Student: The target is a Replication factor A C-terminal domain-containing protein from Caenorhabditis briggsae, possibly just one domain: MMKLTLWKDQALKINPQMFSGKVVHGKRLIVKKTENGFISLTMNNHSYFIPISGMENEQVDKLWSWYTNERSSVTIVEQSFQPIAVPKPLHDVQTVEGLFASKATILSIDLDNTFYKGCPECQKSGCEKTLEQFSWIVKLQVNLGDGDTSLHAVVFSSVGERLIEMDGNALANMKQSDIFEHDKLIERLVGMEREWFIRTKKSSFNNKLEHVITGW

The starting binder is a nanobody, numbered sequentially: QVQLVESGGSLVQPGGSLRLSCAASGRIFGNLEMGWFRQAPGKEREFVAAIDLSTGSTNYADSAKGRFTLSRDNTKNTVYLQMNSLKPDDTAVYYCAALELYAYGDVYSETIYWGQGTQVTVSS

The two are predicted to dock like this:
């Protein structure tokens, strides 16, 4: 069982009786660890709840069943709600919005554009905080192929860091000090075959479909 | 913050040509797509053309293909829209715009930055 602390306008908006005994999806909550290792949750200006019906997925149904039947006898390890990627070949990924799982090989990577300067908190390059402090944020631009279809996709931030096994600041320093080592590191990803999780989303800027690798 | 400054709007005769420019200032680190939208009186704003500043890849609306050319100068963070064979229907306020695609945690988001616009008038 964890304590959630609400602040300011969020505390004024919430009637606890509307949410008591109900399932909600909490987004962007802050985890705090206190003395003796107690863990608590709090909200900030970016935190929010999404109302969830009891039939949205199996994890919600399991939590509801536990809440009604078993909650008094166990210490809870919370499990996050995760959307399920739909298996599709690359040909189909490029035509509709969604989250997909596609077996593909990295055919090429843009060596010249592997990171950008962004806010450590929100990762935007135009954030006011970037003027005072910044982090180098990984952004890899790859072409995926499966034999008949190729697809341009982007890998951001922690997903990119996991792929190259290096954080963005270290990658940027490597490029500045030894561009050959940077290029060699990035080029080693060429030929890597995985079942990639790809989010396809239509840009409101120009209505083109954009593809982001969210994992593998 | 990204700030966008348009220039080059003017009055031209049908069949004429005009070049618009848009300079981006502020912290620009190669994570932008830049382009042009236009809004005629009484109409909705519509997409005209865009270029990815990192790759040079371009995209044009059907109404712009063959007549308009978008180019970039990355040393100045500036894009240019060369407009040829102008028609009265091209009369509009032209807005420079920039798109930033980024990750915030596990969520992917867009931010669009807008210029203040420059007037293009095509009339005889």
């Amino acid at each position: 069982m964890m304590k959630l602390t609400l602040w300011k306008d969020q505390a004024l908006k919430i009637n606890p009786q509307m949410f008591s005994g109900k399932v909600v999806h909490g987004k962007r909550l802050i985890v705090k660890k206190t003395e003796n290792g107690f863990i608590s949750l709090t909200m900030n200006n970016h935190s929010y709840f999404i109302p969830i019906s009891g039939m949205e997925n199996e994890q919600v149904d399991k939590l509801w069943s536990w809440y009604t039947n078993e909650r008094s006898s166990v210490t809870i390890v919370e499990q996050s709600f995760q959307p399920i990627a739909v298996p599709k070949p690359l040909h189909d990924v490029q035509t509709v919005e969604g989250l997909f799982a596609s077996k593909a090989t990295i055919l090429s990577i843009d060596l010249d554009n592997t990171f950008y300067k962004g806010c450590p908190e929100c990762q935007k390059s135009g954030c006011e905080k970037t003027l005072e402090q910044f982090s180098w944020i990984v952004k890899l631009q790859v072409n995926l192929g499966d034999g008949d279809t190729s697809l341009h996709a982007v890998v951001f931030s922690s997903v990119g860091e996991r792929l190259i096994e290096m954080d963005g600041n270290a990658l940027a320093n490597m490029k500045q000090s030894d561009i050959f080592e940077h290029d060699k590191l990035i080029e080693r990803l060429v030929g890597m075959e995985r079942e990639w999780f790809i989010r396809t989303k239509k840009s409101s800027f120009n209505n083109k479909l954009e593809h982001v690798i969210t994992g593998w | 913050q990204v700030q966008l400054v348009e220039s080059g709007g003017s009055l031209v005769q049908p069949g004429g040509s005009l070049r618009l420019s848009c300079a981006a200032s502020g912290r620009i680190f190669g994570n932008l797509e830049m382009g042009w939208f236009r809004q005629a009186p009484g109409k909705e704003r519509e997409f005209v053309a865009a270029i990815d500043l990192s790759t040079g890849s371009t995209n044009y609306a059907d109404s712009a293909k063959g007549r308009f050319t978008l180019s970039r100068d990355n040393t100045k963070n500036t894009v240019y829209l060369q407009m040829n064979s102008l028609k009265p229907d091209d009369t509009a306020v032209y807005y420079c715009a920039a798109l930033e695609l980024y990750a915030y945690g596990d969520v992917y988001s867009e931010t669009i930055y807008w210029g203040q616009g420059t007037q293009v008038t095509v009339s005889s």

How does it sit?

Tutor: Mostly through CDR3, which touches target Lys124, Ser125, Phe156 and the region from Arg199 to Val212. Several binder side chains surround target Phe205, while CDR1 reaches target Tyr116 and Lys139. All structures and binding effects here come from computation, not experiment. This design is our first reference, the one to beat.

Student: I claim Tyr108Leu with Glu110Ile makes a better binder. Agree or disagree?

Tutor: Disagree; predicted binding is far worse. Binder Tyr108 normally lies against target Arg199 and Val212, and binder Glu110 hydrogen-bonds to target Ser203 and Ser204. The mutant cannot be placed reliably, so its contacts are unknown.

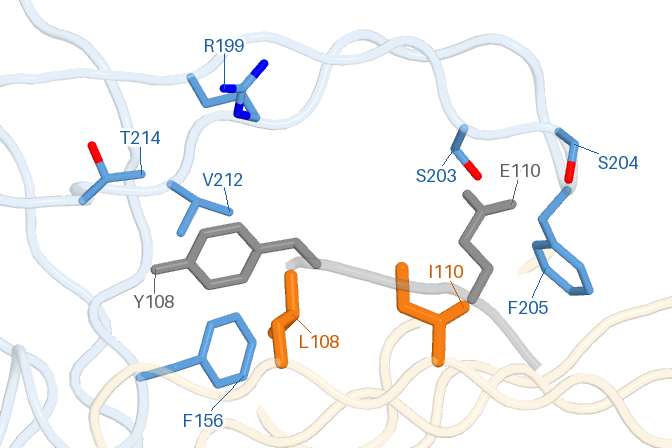
Tyr108Leu and Glu110Ile overlaid on the reference pose near target Arg199 and Ser203, with old side chains gray, new ones orange and target residues blue. Each close-up shows one of several predicted models, with close polar atoms joined by dashes; some don't hold up in repeat predictions, and the text doesn't count them.

Student: Which way does Ala50Asn with Val107Tyr shift affinity?

Tutor: Neither way; predicted affinity is about unchanged. Binder Asn50 touches target Phe205 more than alanine does, but neither residue at 107 makes a lasting contact. The reference stays.

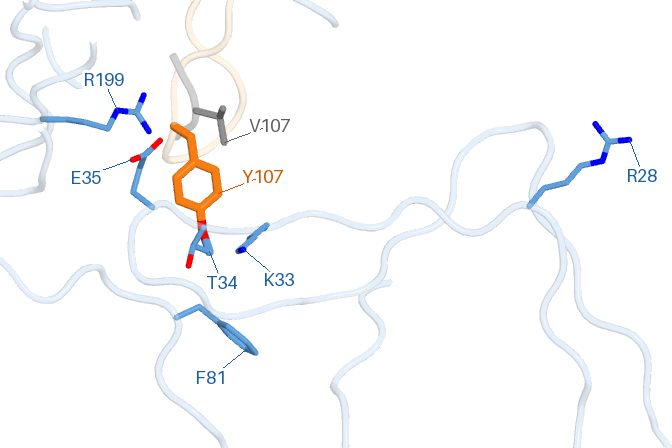
Val107Tyr, with target Arg28, Phe81 and Arg199.

Student: Is binding preserved with Ala103Glu and Val107Trp?

Tutor: Essentially yes, by prediction. Binder Glu103 adds hydrogen bonds to target Ser157 and Ser158, and the tryptophan meets target Arg199, but binder Thr111 loses its bond to target Lys124. Neither mutation is kept.

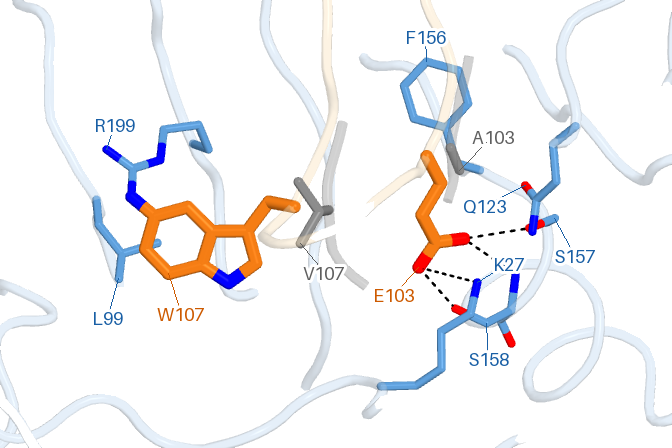
Ala103Glu and Val107Trp, with target Phe156, Ser157, Ser158 and Arg199.

Student: After Glu100Gly and Tyr108Lys, does it bind more or less avidly?

Tutor: Less avidly, the prediction suggests, and no reliable pose emerges. Glycine removes the side chain bonded to target Ser125, and lysine could repel target Arg199; either might contribute.

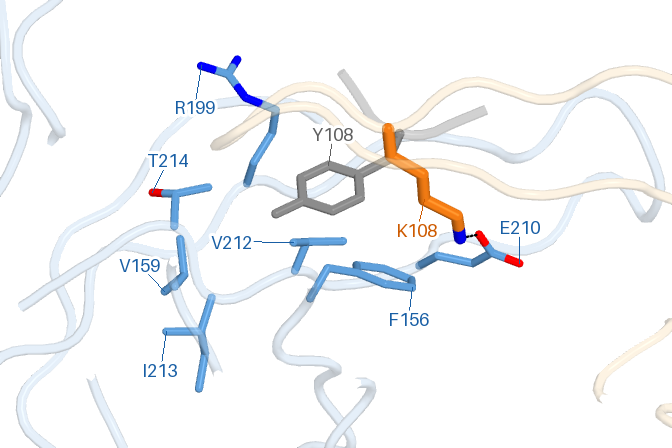
Tyr108Lys, with target Arg199, Glu210 and Val212.

Student: Your verdict on Leu99Asn: help, hindrance or neither?

Tutor: A predicted help, and this mutant becomes the reference. Both versions of this CDR3 residue rest against target Phe205, so the contacts don't explain the gain.

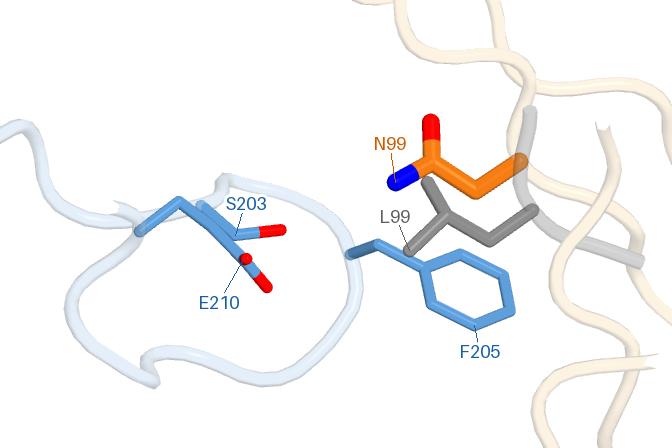
Leu99Asn, with target Ser203, Phe205 and Glu210.

Student: Does Asn31Met with Thr111Val outperform the reference?

Tutor: No, it is predicted to underperform. In CDR1, Asn31 touches target Tyr116 and hydrogen-bonds to target Lys139, which methionine only grazes. Valine gives up the bond to target Lys124, and the binder shifts. Losing these polar contacts may be the cost.

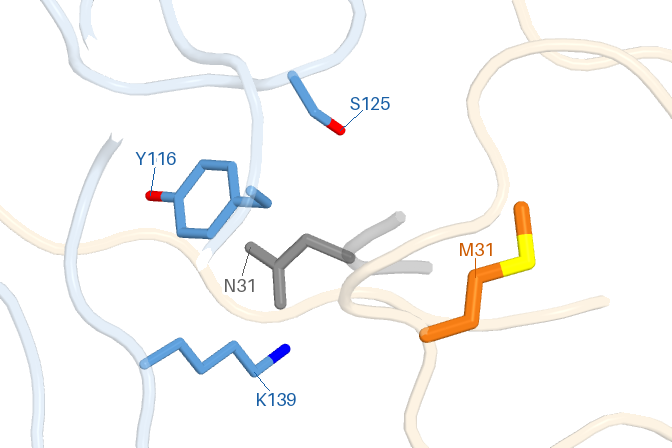
Asn31Met, with target Tyr116, Ser125 and Lys139.

Student: I claim Asn31Tyr with Glu110Asn binds better. Agreed?

Tutor: No, modelled binding is worse. The hydrogen bonds these positions make to target Lys139, Ser203 and Ser204 disappear as the pose moves. Tyrosine may be too bulky, or asparagine too short.

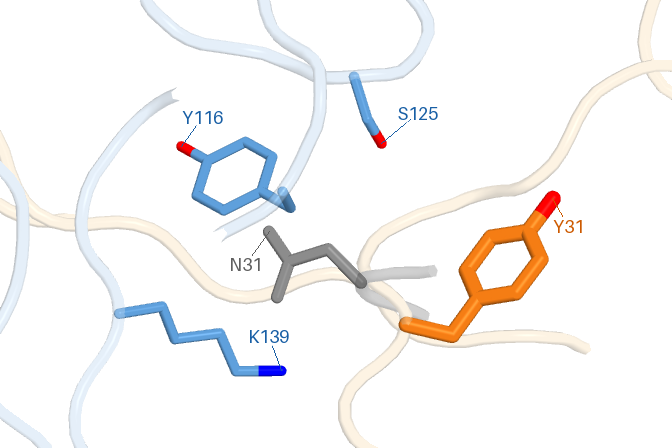
Asn31Tyr, with target Tyr116, Ser125 and Lys139.

Student: Predict how Arg27His with Glu110Ile moves affinity.

Tutor: Downward, as computed. Arg27 in CDR1 hydrogen-bonds to the target backbone at Ser125, Cys127 and Glu128, whereas histidine only touches target Leu131. Binder Ile110 still meets target Ser203, but its side chain cannot hydrogen-bond.

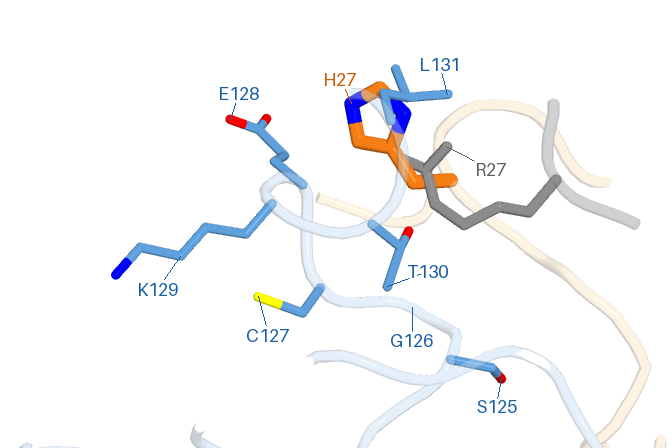
Arg27His, with the target stretch from Ser125 to Leu131.

Student: Does binding survive Ser54Phe with Val107Asp?

Tutor: It is predicted to improve, so both join the reference. In a shifted pose, CDR2's Phe54 trades serine's hydrogen bond to target Gln141 for broader packing across target Asn113, Lys139 and Gln141. Binder Asp107 forms a salt bridge with target Arg199, where valine has no stable partner. Either could be responsible.

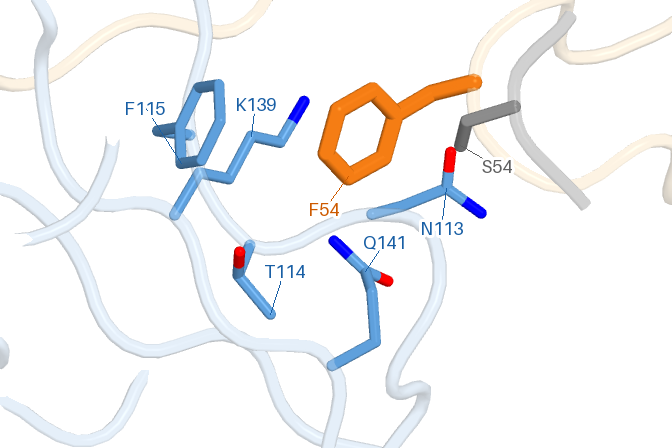
Ser54Phe, with target Asn113, Lys139 and Gln141.

Student: With Leu101Phe and Tyr102Trp, is binding more or less avid?

Tutor: Apparently neither; the prediction is similar and the reference stands. Binder Phe101 exchanges target Phe156 for Val212, while binder Trp102 touches target Lys124 just as tyrosine does. The added bulk seems only to rearrange contacts.

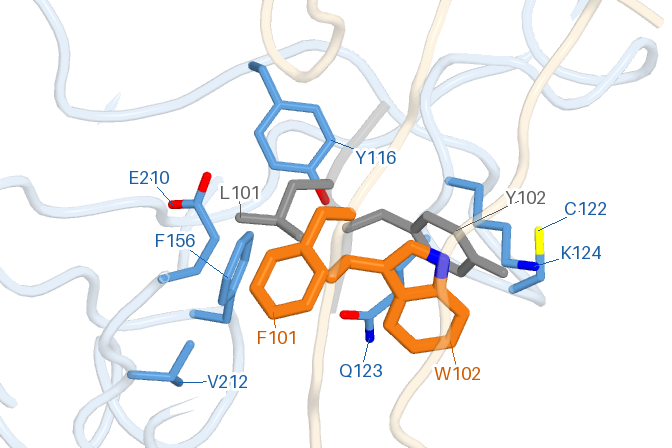
Leu101Phe and Tyr102Trp, with target Lys124, Phe156, Glu210 and Val212.

Student: Is Gly35Arg a help, a hindrance or neither?

Tutor: A predicted hindrance. Glycine scarcely reaches target Phe205; arginine contacts it and neighboring Asn206. But the pose shifts, pulling binder Glu33 off target Phe205 and binder Asn31 off target Tyr116. There may be too little room for a long side chain.

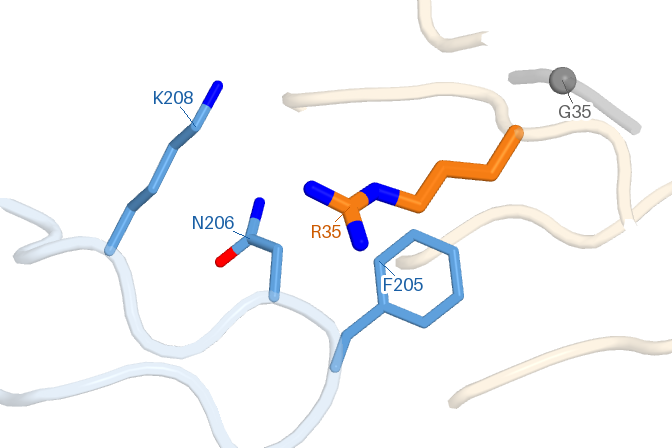
Gly35Arg near target Phe205, Asn206 and Lys208, with the old binder overlaid on the new pose.

Student: Does Leu101Tyr with Asp107Pro beat the reference?

Tutor: No, they are predicted to perform alike, so the reference stays. Tyrosine loses the contact with target Phe156, and proline the salbridge-forming charge facing target Arg199. New contacts may compensate, including a backbone hydrogen bond between binder Tyr104 and target Cys122.

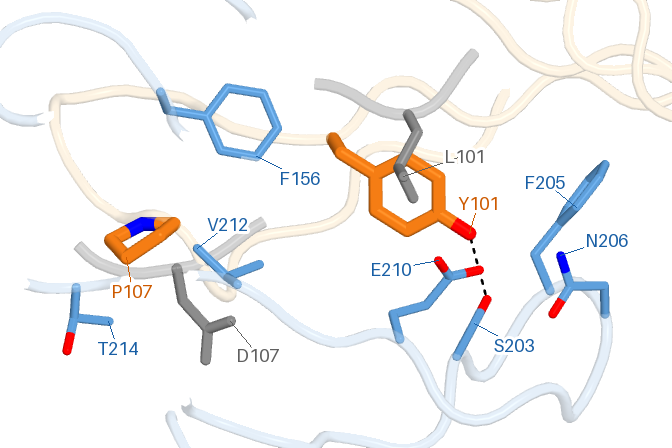
Leu101Tyr and Asp107Pro, with target Phe156, Ser203 and Glu210.

Student: Suppose I say Asn31Arg binds better. Do you agree?

Tutor: I disagree; predicted binding is far worse. Arginine loses the packing against target Tyr116 and the hydrogen bond to target Lys139, and the binder moves. A long, positive side chain probably sits poorly beside that lysine.

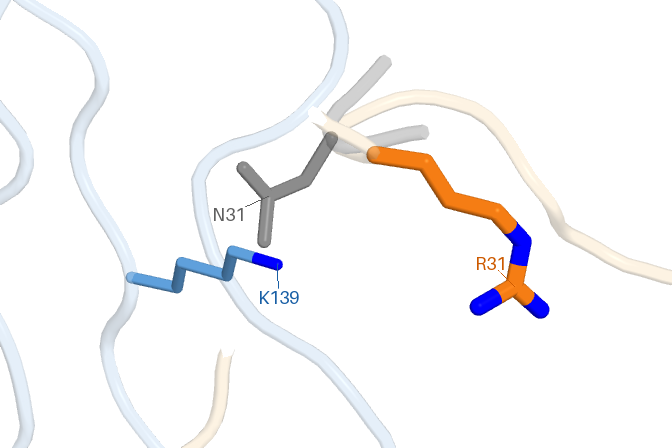
Asn31Arg near target Lys139, with the old binder overlaid on the new pose.

Student: In which direction does Leu101Ile take affinity?

Tutor: Upward, by prediction, giving a new reference. Isoleucine keeps the contact with target Phe156. Elsewhere, binder Tyr108 gains contact with target Arg199, and binder Glu110 is no longer close to the like-charged target Glu210. The different branching may help CDR3 settle.

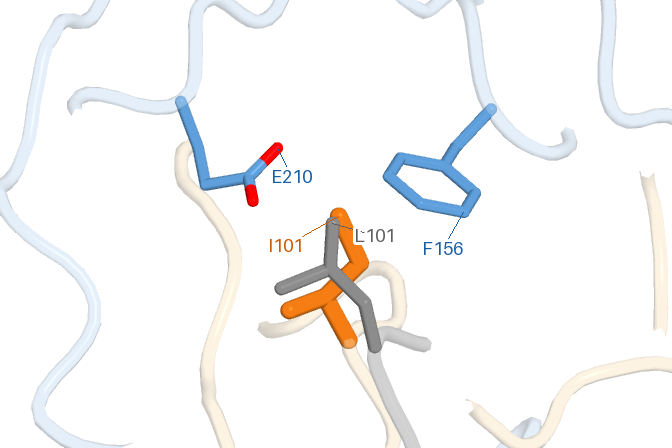
Leu101Ile, with target Phe156 and Glu210.

Student: Is binding preserved in the Arg27Gln, Thr55His mutant?

Tutor: No, predicted binding is reduced. Glutamine keeps arginine's contact with target Leu131, and histidine in CDR2 even adds hydrogen bonds to target Asp110 and Gln141. The cost may lie elsewhere: binder Glu110 nears target Glu210 again, and binder Phe54 leaves target Phe115.

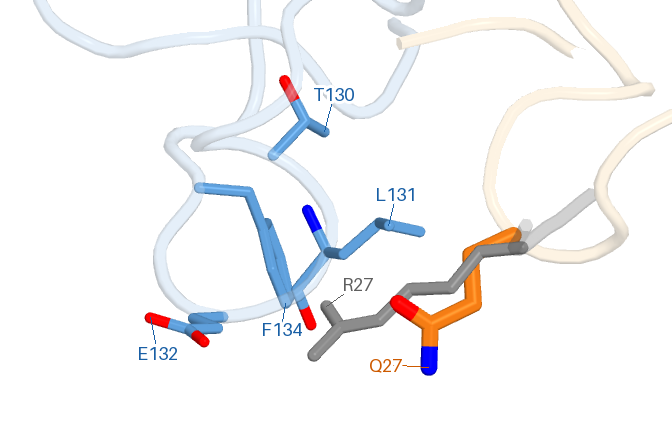
Arg27Gln, with target Thr130 and Leu131.

Student: Does it bind more or less avidly after Glu33Lys and Phe54Ser?

Tutor: Less avidly, as modelled. Binder Lys33 gains a salt bridge to target Glu210 but leaves target Phe205. Serine gives up the ring's broad contact with target Asn113 through Tyr116, Lys139 and Gln141. Lost packing plausibly outweighs the improved charge pairing.

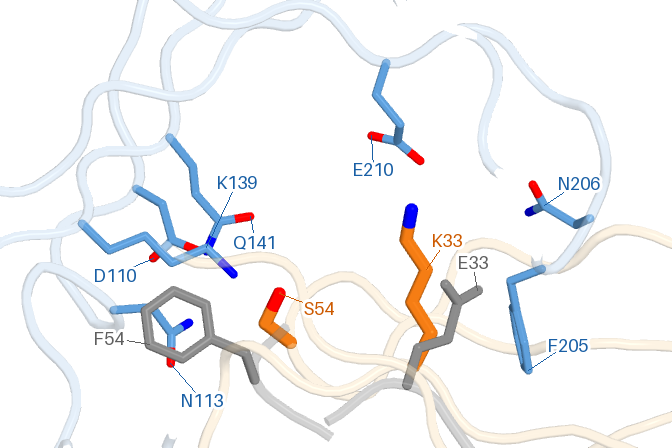
Glu33Lys and Phe54Ser, with target Asn113, Gln141, Phe205 and Glu210.

Student: What is your verdict on Glu33Arg with Tyr108Phe?

Tutor: A help to predicted binding, and both are kept. In CDR1, Arg33 replaces a like-charge encounter with target Glu210 by a salt bridge, while still touching target Phe205. Binder Phe108 retains the ring's packing against target Arg199, Lys201 and Val212. The charge reversal is an attractive explanation, but no mutant isolates it.

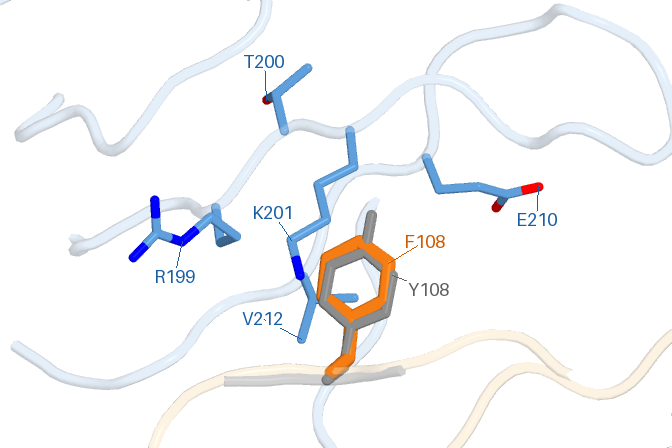
Tyr108Phe, with target Arg199, Lys201, Glu210 and Val212.

Student: Which design is best overall?

Tutor: That one, carrying Glu33Arg, Ser54Phe, Leu99Asn, Leu101Ile, Val107Asp and Tyr108Phe. It is predicted to bind far better than the start, with a confidently modelled interface: QVQLVESGGSLVQPGGSLRLSCAASGRIFGNLRMGWFRQAPGKEREFVAAIDLFTGSTNYADSAKGRFTLSRDNTKNTVYLQMNSLKPDDTAVYYCAANEIYAYGDDFSETIYWGQGTQVTVSS

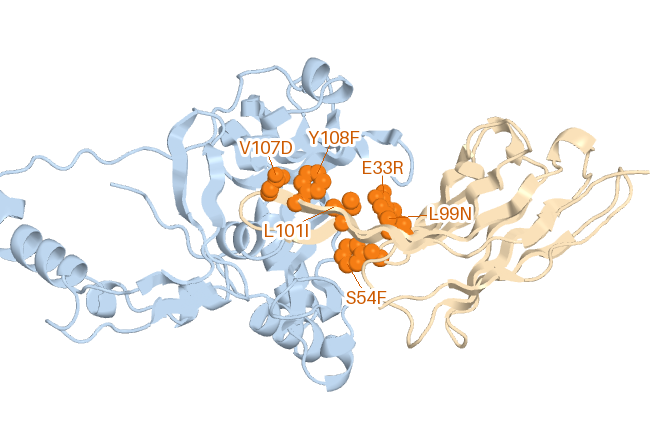
The final complex, with the target pale blue, the binder pale orange and the mutated side chains as orange spheres.

Student: So what does this target want from a binder?

Tutor: The predictions favor Asn99 beside target Phe205 and Ile101 against target Phe156, each an improvement on its own, and retaining small, polar Asn31 beside target Lys139.

Less certainly, since the evidence comes from paired mutations, they favor aromatic rings at binder positions 54 and 108, arginine at 33 facing target Glu210, and glutamates at 100 and 110 to hydrogen-bond with the target's serines. Binder Asp107 complements target Arg199 and Lys201, though it appears replaceable.

They disfavor larger residues at binder position 31, arginine at 35, and the combinations that remove those rings or glutamates. Extra contacts alone do not ensure better predicted binding, especially when existing ones are lost in exchange.